Target, RNA 2',3'-cyclic phosphodiesterase from Chloroflexota: MENKIRAFIAIELDAENKTTIESFATSVKSKAPSGLRWVKADLLHLTLKFLGAITPIQVEQTSRAISRVVTDFHPFTLQFAGTGAFPNWRNPRTLWMGINKNETLTSLFRQLDAELTLLGFLAEVKPFSPHLTLCRVSDHVDPRLVQPLQKDFDAFSTTPLLPWKVHEVIFFKSLIQPGGPIYTPISKHGLK

Starting binder: EPRFTRDQAYGALHDIFLEKGVSEEEAAAITVRGLRELFGLIRDPNDATLQDLLEAQEEFLRRR

Backbone model:
Amino acid sequence: MENKIRAFIAIELDAENKTTIESFATSVKSKAPSGLRWVKADLLHLTLKFLGAITPIQVEQTSRAISRVVTDFHPFTLQFAGTGAFPNWRNPRTLWMGINKNETLTSLFRQLDAELTLLGFLAEVKPFSPHLTLCRVSDHVDPRLVQPLQKDFDAFSTTPLLPWKVHEVIFFKSLIQPGGPIYTPISKHGLK
Amino acid sequence: EPRFTRDQAYGALHDIFLEKGVSEEEAAAITVRGLRELFGLIRDPNDATLQDLLEAQEEFLRRR
Repeated sequence: MENKIRAFIAIELDAENKTTIESFATSVKSKAPSGLRWVKADLLHLTLKFLGAITPIQVEQTSRAISRVVTDFHPFTLQFAGTGAFPNWRNPRTLWMGINKNETLTSLFRQLDAELTLLGFLAEVKPFSPHLTLCRVSDHVDPRLVQPLQKDFDAFSTTPLLPWKVHEVIFFKSLIQPGGPIYTPISKHGLK
Repeated sequence: EPRFTRDQAYGALHDIFLEKGVSEEEAAAITVRGLRELFGLIRDPNDATLQDLLEAQEEFLRRR
């Protein structure tokens, strides 16, 4: 019987942008209703691929696949592009920052997906929609209490943020806990 | 074995949907359209185990 872990592959937010985003979150928390769950600055990331529950053999195979893919990439930068809410600001459940289209990021995403498909993981069939999740809204929160925050998010969209410098791809273990997930790096993969 | 309150279960279910390939946008939309049905599939939605959440989510997706 195999011991499976939950895992995903992501790009971690750079330190300078963590500070700016944390300051924004703090400013909004003072006027937000209870039941908003903000992602801690240390956990802010852009997910490239969720793997779900995987075996130790799949962990090793995936780590090697990431290492192969990253050899084709140099460090690059991402630009933030506004803010939003999923599914929309009428029924806001996930509050996020957008990321401008970036051909290097798209290529990395596609090459990673192709390598993982060769390992037997399901191919990504949905459009790649890169974003940075800032906050999730609990199901009991009245959306009319969250809707006024759209003004704060819109104002933040015009704040000049530093380019997000990408130097590595991280393979994370995820442990689902009542207090929120715990992420532990399995391996880190520096870009050339 | 950890136990989840309803609010904790909501967060965990969101994460489990993402692991199954549901996009972040779709996972958010499920909470608007289908949350009552989903929690109706949990034996005790205020005191659930991770296995209870996984089983409820699998059944929810099977019905869709």

All structures and binding effects here are model predictions, and experiments might show something different.

## Design 1: T31M/L54D

What happens when the binder takes T31M in helix 2 and L54D in helix 3?

The pair is predicted to strengthen binding. L54 only grazes target R6, whereas D54 forms a salt bridge with it. Position 31 gives up a marginal contact with target R93. Elsewhere, binder E19 gains a backbone hydrogen bond with target G52, while binder Y10 loses its hydrogen bond to target V137 and binder E24 its packing against target T94. The new charge pair plausibly helps, though neither mutation is tested alone. This design becomes the parent sequence.

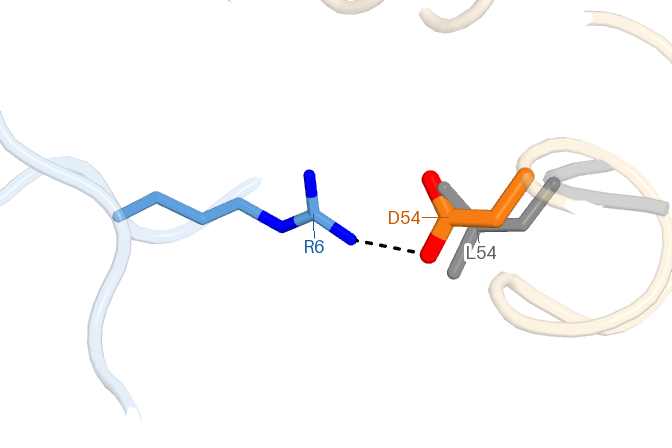
L54D beside target R6, with the old side chain gray, the new one orange and the target blue. In every panel, a dashed line is a polar contact in that particular model; the text goes by what most predictions agree on, which may be fewer bonds.

## Design 2: L18S/E24T

How does the binder respond to L18S in helix 1 and E24T in helix 2?

It is predicted to bind much more weakly, with no reliable placement on the target. In the parent sequence, L18 rests against target F50, and E24 lies against target F86 and H131 while pairing with R136. Serine probably sacrifices hydrophobic contact and threonine the salt bridge, but their effects cannot be separated. Neither is kept.

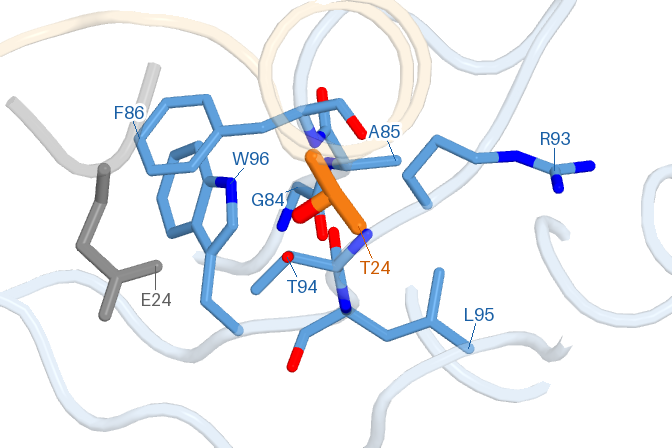
E24T overlaid on the parent pose, near target F86, R93 and T94.

## Design 3: R3V/H14Q

What follows from R3V in the binder's opening loop and H14Q in helix 1?

A large predicted loss follows, and both are dropped. Position 3 brushes target P178 either way. H14 packs against target R136, but Q14 only skims R37, R93, T94 and R136. The binder shifts, and its E24 loses contact with target F86 and H131. This suggests that the histidine helps seat the binder, although R3V may contribute to the loss.

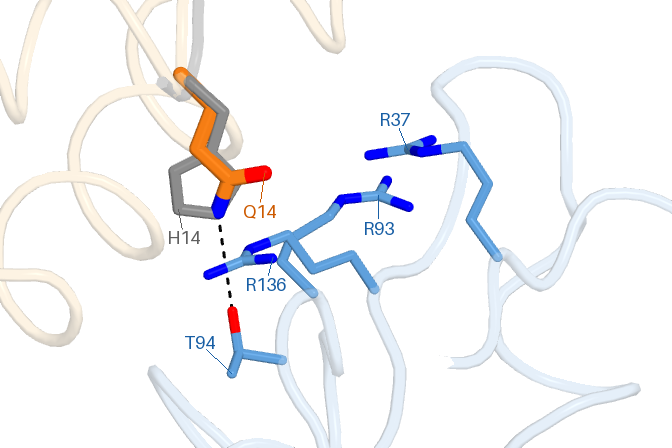
H14Q among target R37, R93, T94 and R136.

## Design 4: D15W

What does D15W do in binder helix 1?

It is predicted to weaken binding greatly and is discarded. D15 sits at the edge of contact with target R136, I176 and P181, and the variant has no trustworthy bound structure. A small acid near an arginine may suit this space better than a bulky, neutral ring.

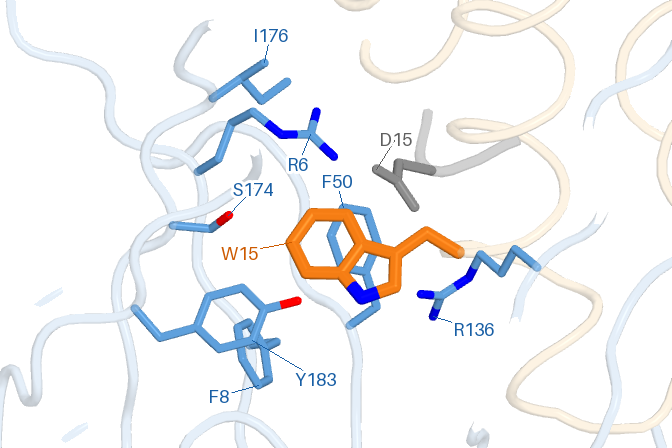
D15W with target residues including F8, F50, R136 and I176.

## Design 5: D52E

How does D52E in binder helix 3 fare?

The predicted loss is large, so D52 stays. This aspartate has no persistent contact with the target, and the variant cannot be placed with confidence. Glutamate keeps the charge and adds just one methylene group. The contacts do not explain the result.

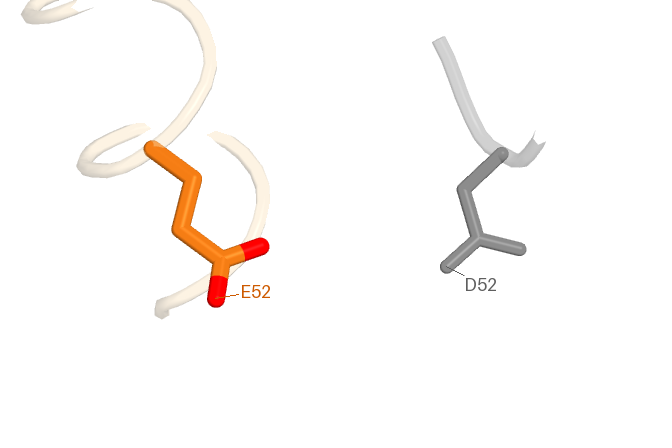
D52E overlaid on the parent pose, with no target residue close enough to draw.

## Design 6: F4V/R6M

What is the effect of F4V in the binder's opening loop with R6M in helix 1?

Binding is predicted to be far weaker, and the bound arrangement becomes uncertain. Binder F4 covers target I176, Q177 and P178, while binder R6 lightly touches target D139. Valine offers less packing surface and methionine removes a positive charge near an acid, so either could be responsible. The parent sequence stands.

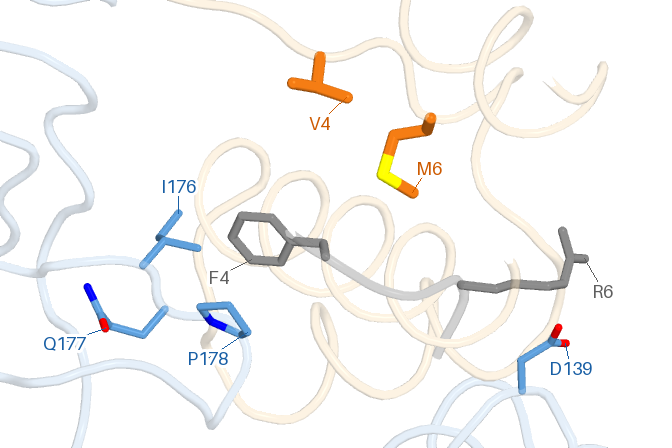
F4V/R6M superimposed on the parent pose, with target D139, I176, Q177 and P178.

## Design 7: D15F

How does D15F in binder helix 1 compare with the parent sequence?

It brings a large predicted loss and is set aside. The aspartate's light contacts with target R136, I176 and P181 give way to an unreliable pose. As with tryptophan, added bulk or lost charge may be the cause.

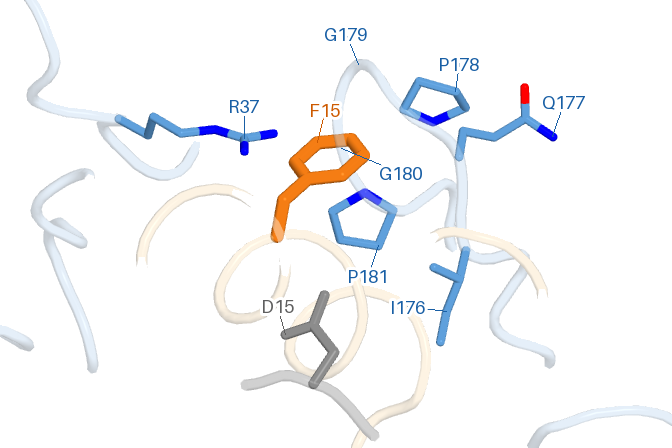
D15F overlaid on the parent pose, near target R37, I176 and P181.

## Design 8: H14M/L50E

What comes of pairing H14M in binder helix 1 with L50E in helix 3?

The pair is predicted to weaken binding sharply, leaving no dependable model of the complex. H14 normally lies against target R136, and L50 against target I176. Methionine lacks histidine's polar ring, and glutamate would put a charge beside a hydrophobic side chain. Both may matter, and neither is retained.

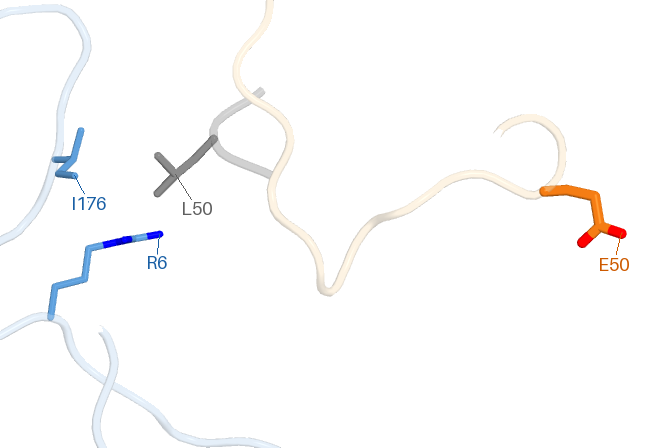
L50E placed on the parent pose, beside target R6 and I176.

## Design 9: I16V

What does I16V change in binder helix 1?

The design is predicted to bind more weakly, so I16 remains. Isoleucine packs against target I176, while valine scarcely reaches that residue or target R6. The backbone hydrogen bond between binder E19 and target G52 also disappears. Shortening the side chain seems to loosen this hydrophobic patch.

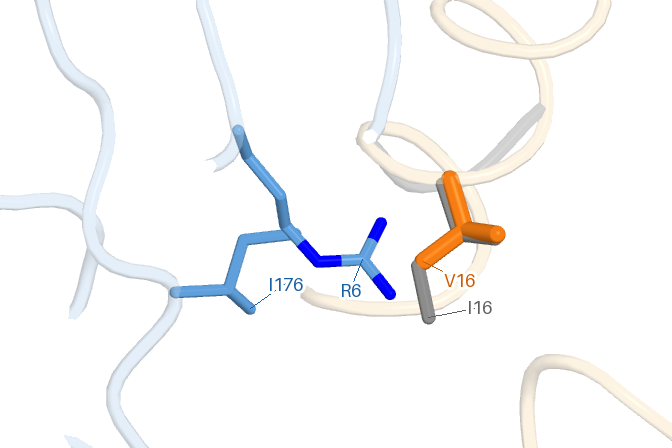
I16V next to target R6 and I176.

## Design 10: E19Y

What is predicted for E19Y in binder helix 1?

Binding is predicted to weaken greatly, and E19 stays. The glutamate packs and forms a salt bridge with target R6, while its backbone hydrogen-bonds to that of target G52. Tyrosine cannot keep the salt bridge, but without a credible pose for the variant it is unclear whether that causes the loss.

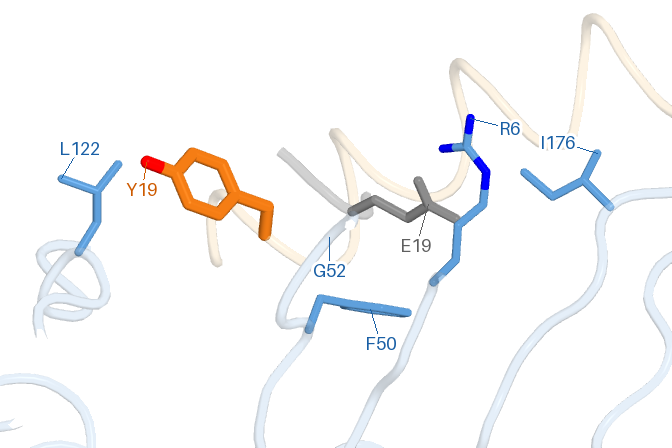
E19Y overlaid on the parent pose, near target R6, F50, G52 and I176.

## Design 11: E25N

Does E25N in binder helix 2 alter the prediction?

Predicted binding is essentially unchanged. Both glutamate and asparagine lie against target F86, which suggests that this contact does not need a negative charge. The parent sequence keeps E25.

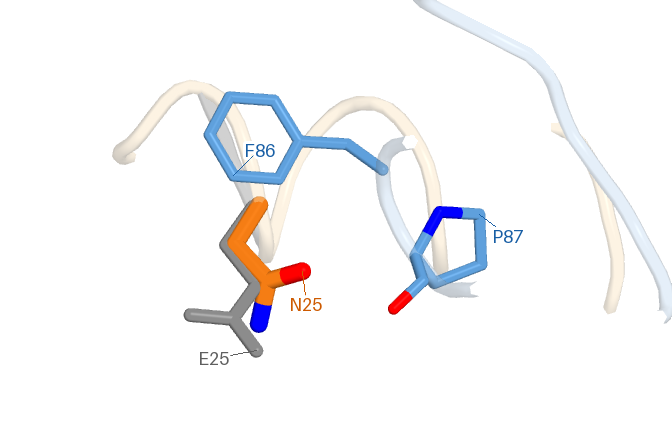
E25N beside target F86 and P87.

## Design 12: Q57A

What results from Q57A in binder helix 3?

The result is a predicted gain. Neither glutamine nor alanine makes lasting contact with the target, but binder E24 now packs against target T94 and hydrogen-bonds to it. The benefit may be indirect, perhaps through a small adjustment of the helices. Q57A joins T31M/L54D in the parent sequence.

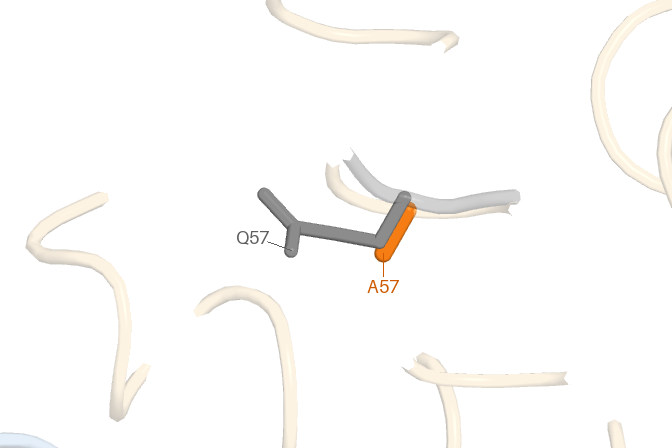
Q57A, with no target residue near enough to show.

## Design 13: D15E/L18P

How do D15E and L18P act together in binder helix 1?

They produce a large predicted loss, with no well-defined binding position. In the current parent sequence, D15 forms a salt bridge with target R136 and L18 contacts target F50. Glutamate preserves the charge but changes its reach, while proline removes leucine's bulk and tends to disrupt helices. Proline is a reasonable suspect, though it is not tested alone. Both mutations are dropped.

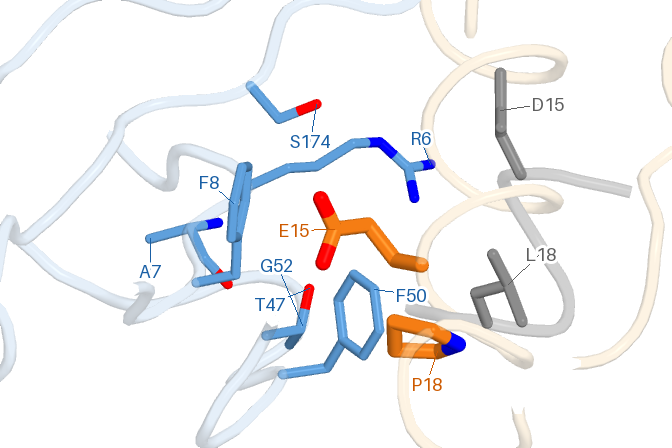
D15E/L18P superimposed on the parent pose, near target R6, F8, F50 and S174.

## Design 14: L50Y

Where does L50Y in binder helix 3 leave the design?

It is predicted to bind about as tightly as before. Tyrosine preserves leucine's contact with target I176 and adds packing and a hydrogen bond to target R6. However, binder D54 loses its salt bridge to that arginine, and binder L35 loses contact with target D139. The changes appear to cancel, and L50 is retained.

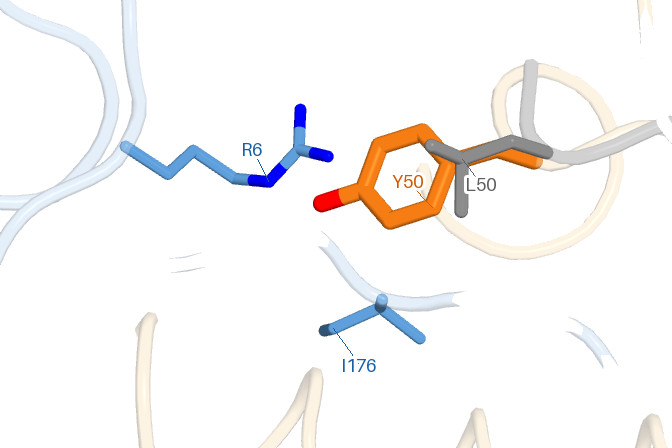
L50Y with target R6 and I176.

## Design 15: L35K

What happens with L35K in binder helix 2?

The design is predicted to bind more tightly. Leucine lies against target D139 without complementing its charge. Lysine maintains the packing and adds a salt bridge, a likely source of the gain. Binder Y10 and H14 also pick up contacts with target R93, including a hydrogen bond from H14, while binder E19, A28 and V32 lose packing against target F50, P87 and R93, respectively. L35K enters the parent sequence.

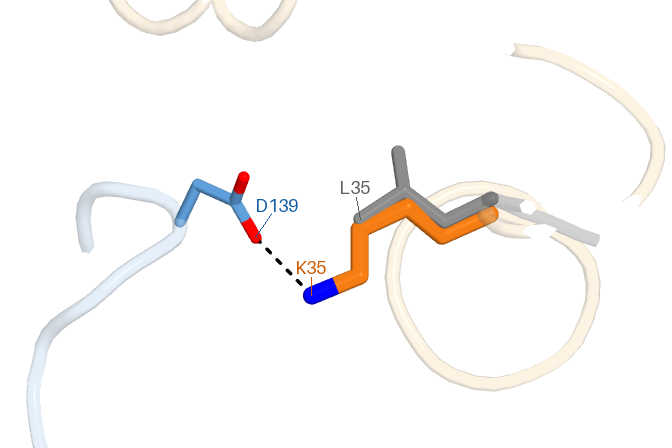
L35K beside target D139.

## Design 16: R6L/D7H

How does R6L/D7H, near the start of binder helix 1, perform?

It is predicted to weaken binding and is not carried forward. Binder R6 and D7 form salt bridges with target D139 and R37, respectively. L6 makes no stable contact, while H7 hydrogen-bonds to target D139 and packs against it and H140. Target R93 regains binder V32 but loses Y10 and H14. The new contacts apparently do not repay those lost.

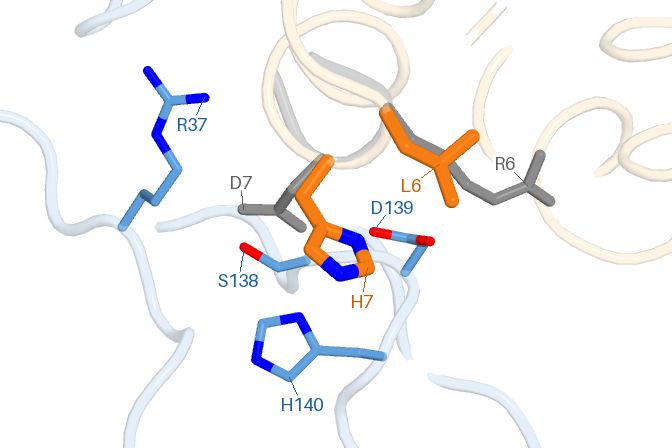
R6L/D7H with target R37, S138, D139 and H140.

## Design 17: D54N

What is the outcome of D54N in binder helix 3?

There is little predicted change, and D54 stays. The salt bridge with target R6 shrinks to a glancing contact, so it appears dispensable in this parent sequence. That cautions against crediting the gain from T31M/L54D to charge pairing alone.

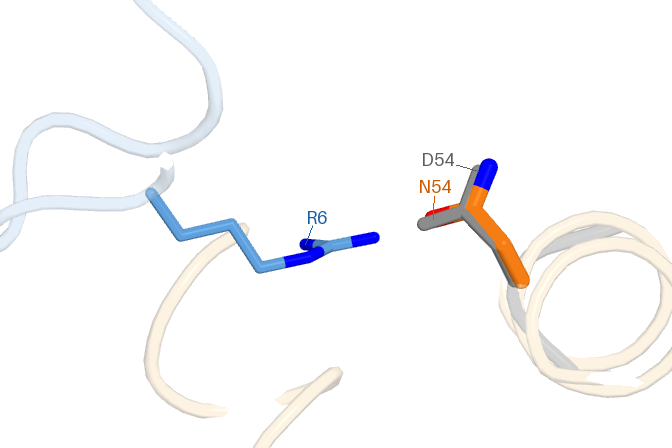
D54N next to target R6.

## Design 18: E19Y

What does E19Y in binder helix 1 do now that the parent sequence includes L35K/Q57A?

Predicted binding stays about level, and E19 is kept. Tyrosine gives up the salt bridge with target R6 but packs against target R6, A7, F8, F50, G52, S174 and I176, also hydrogen-bonding to S174. This broader contact may offset the lost charge. The same mutation gives a large predicted loss in design 10, so its effect seems to depend on the surrounding sequence.

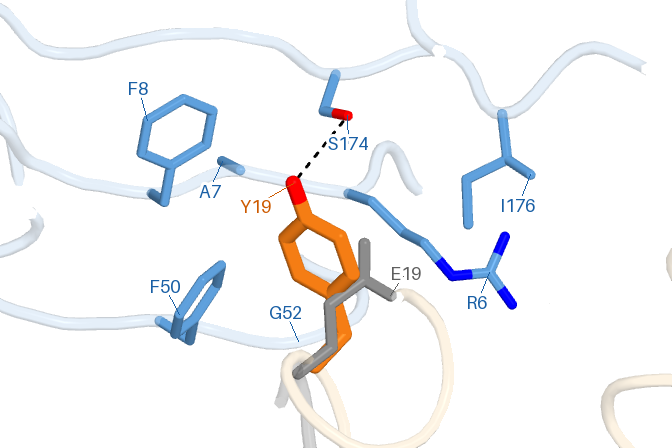
E19Y among target R6, F8, F50, S174 and I176.

## What the predictions favor

The best overall is design 15, which carries T31M/L35K/L54D/Q57A and is predicted to bind much more tightly than the starting binder.

Final sequence: EPRFTRDQAYGALHDIFLEKGVSEEEAAAIMVRGKRELFGLIRDPNDATLQDLDEAAEEFLRRR

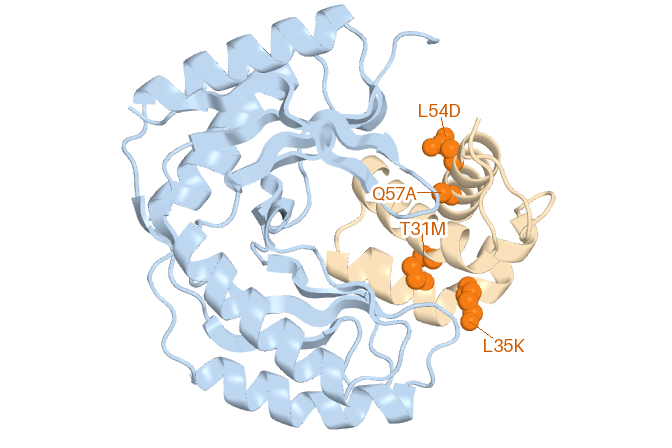
The final complex, with the target pale blue, the binder pale orange and side chains that differ from the start as orange spheres.

The predictions favor a binder that complements the target's charges. Binder acids D15 and E24 pair with target R136, D7 with target R37, and E26 with target K126, while the binder's basic R6 and K35 meet target D139. The requirements around target R6 are looser: binder E19 and D54 both pair with it, but the final sequence tolerates either Y19 or N54.

Packing appears to matter alongside charge. The favored binder has an aromatic F4 against target I176 to P178, hydrophobic I16 and L50 near target I176, and L18 against target F50, with tyrosine also tolerated at binder position 50. Its Y10 and H14 rings meet target R93, as does M31, and away from the interface alanine is preferred to glutamine at position 57.

The predictions argue against aromatic residues at binder position 15, valine at 16 and, for unclear reasons, glutamate at 52. They also discourage replacing binder F4, R6, D7, H14, L18 or E24, although that evidence comes only from paired mutations.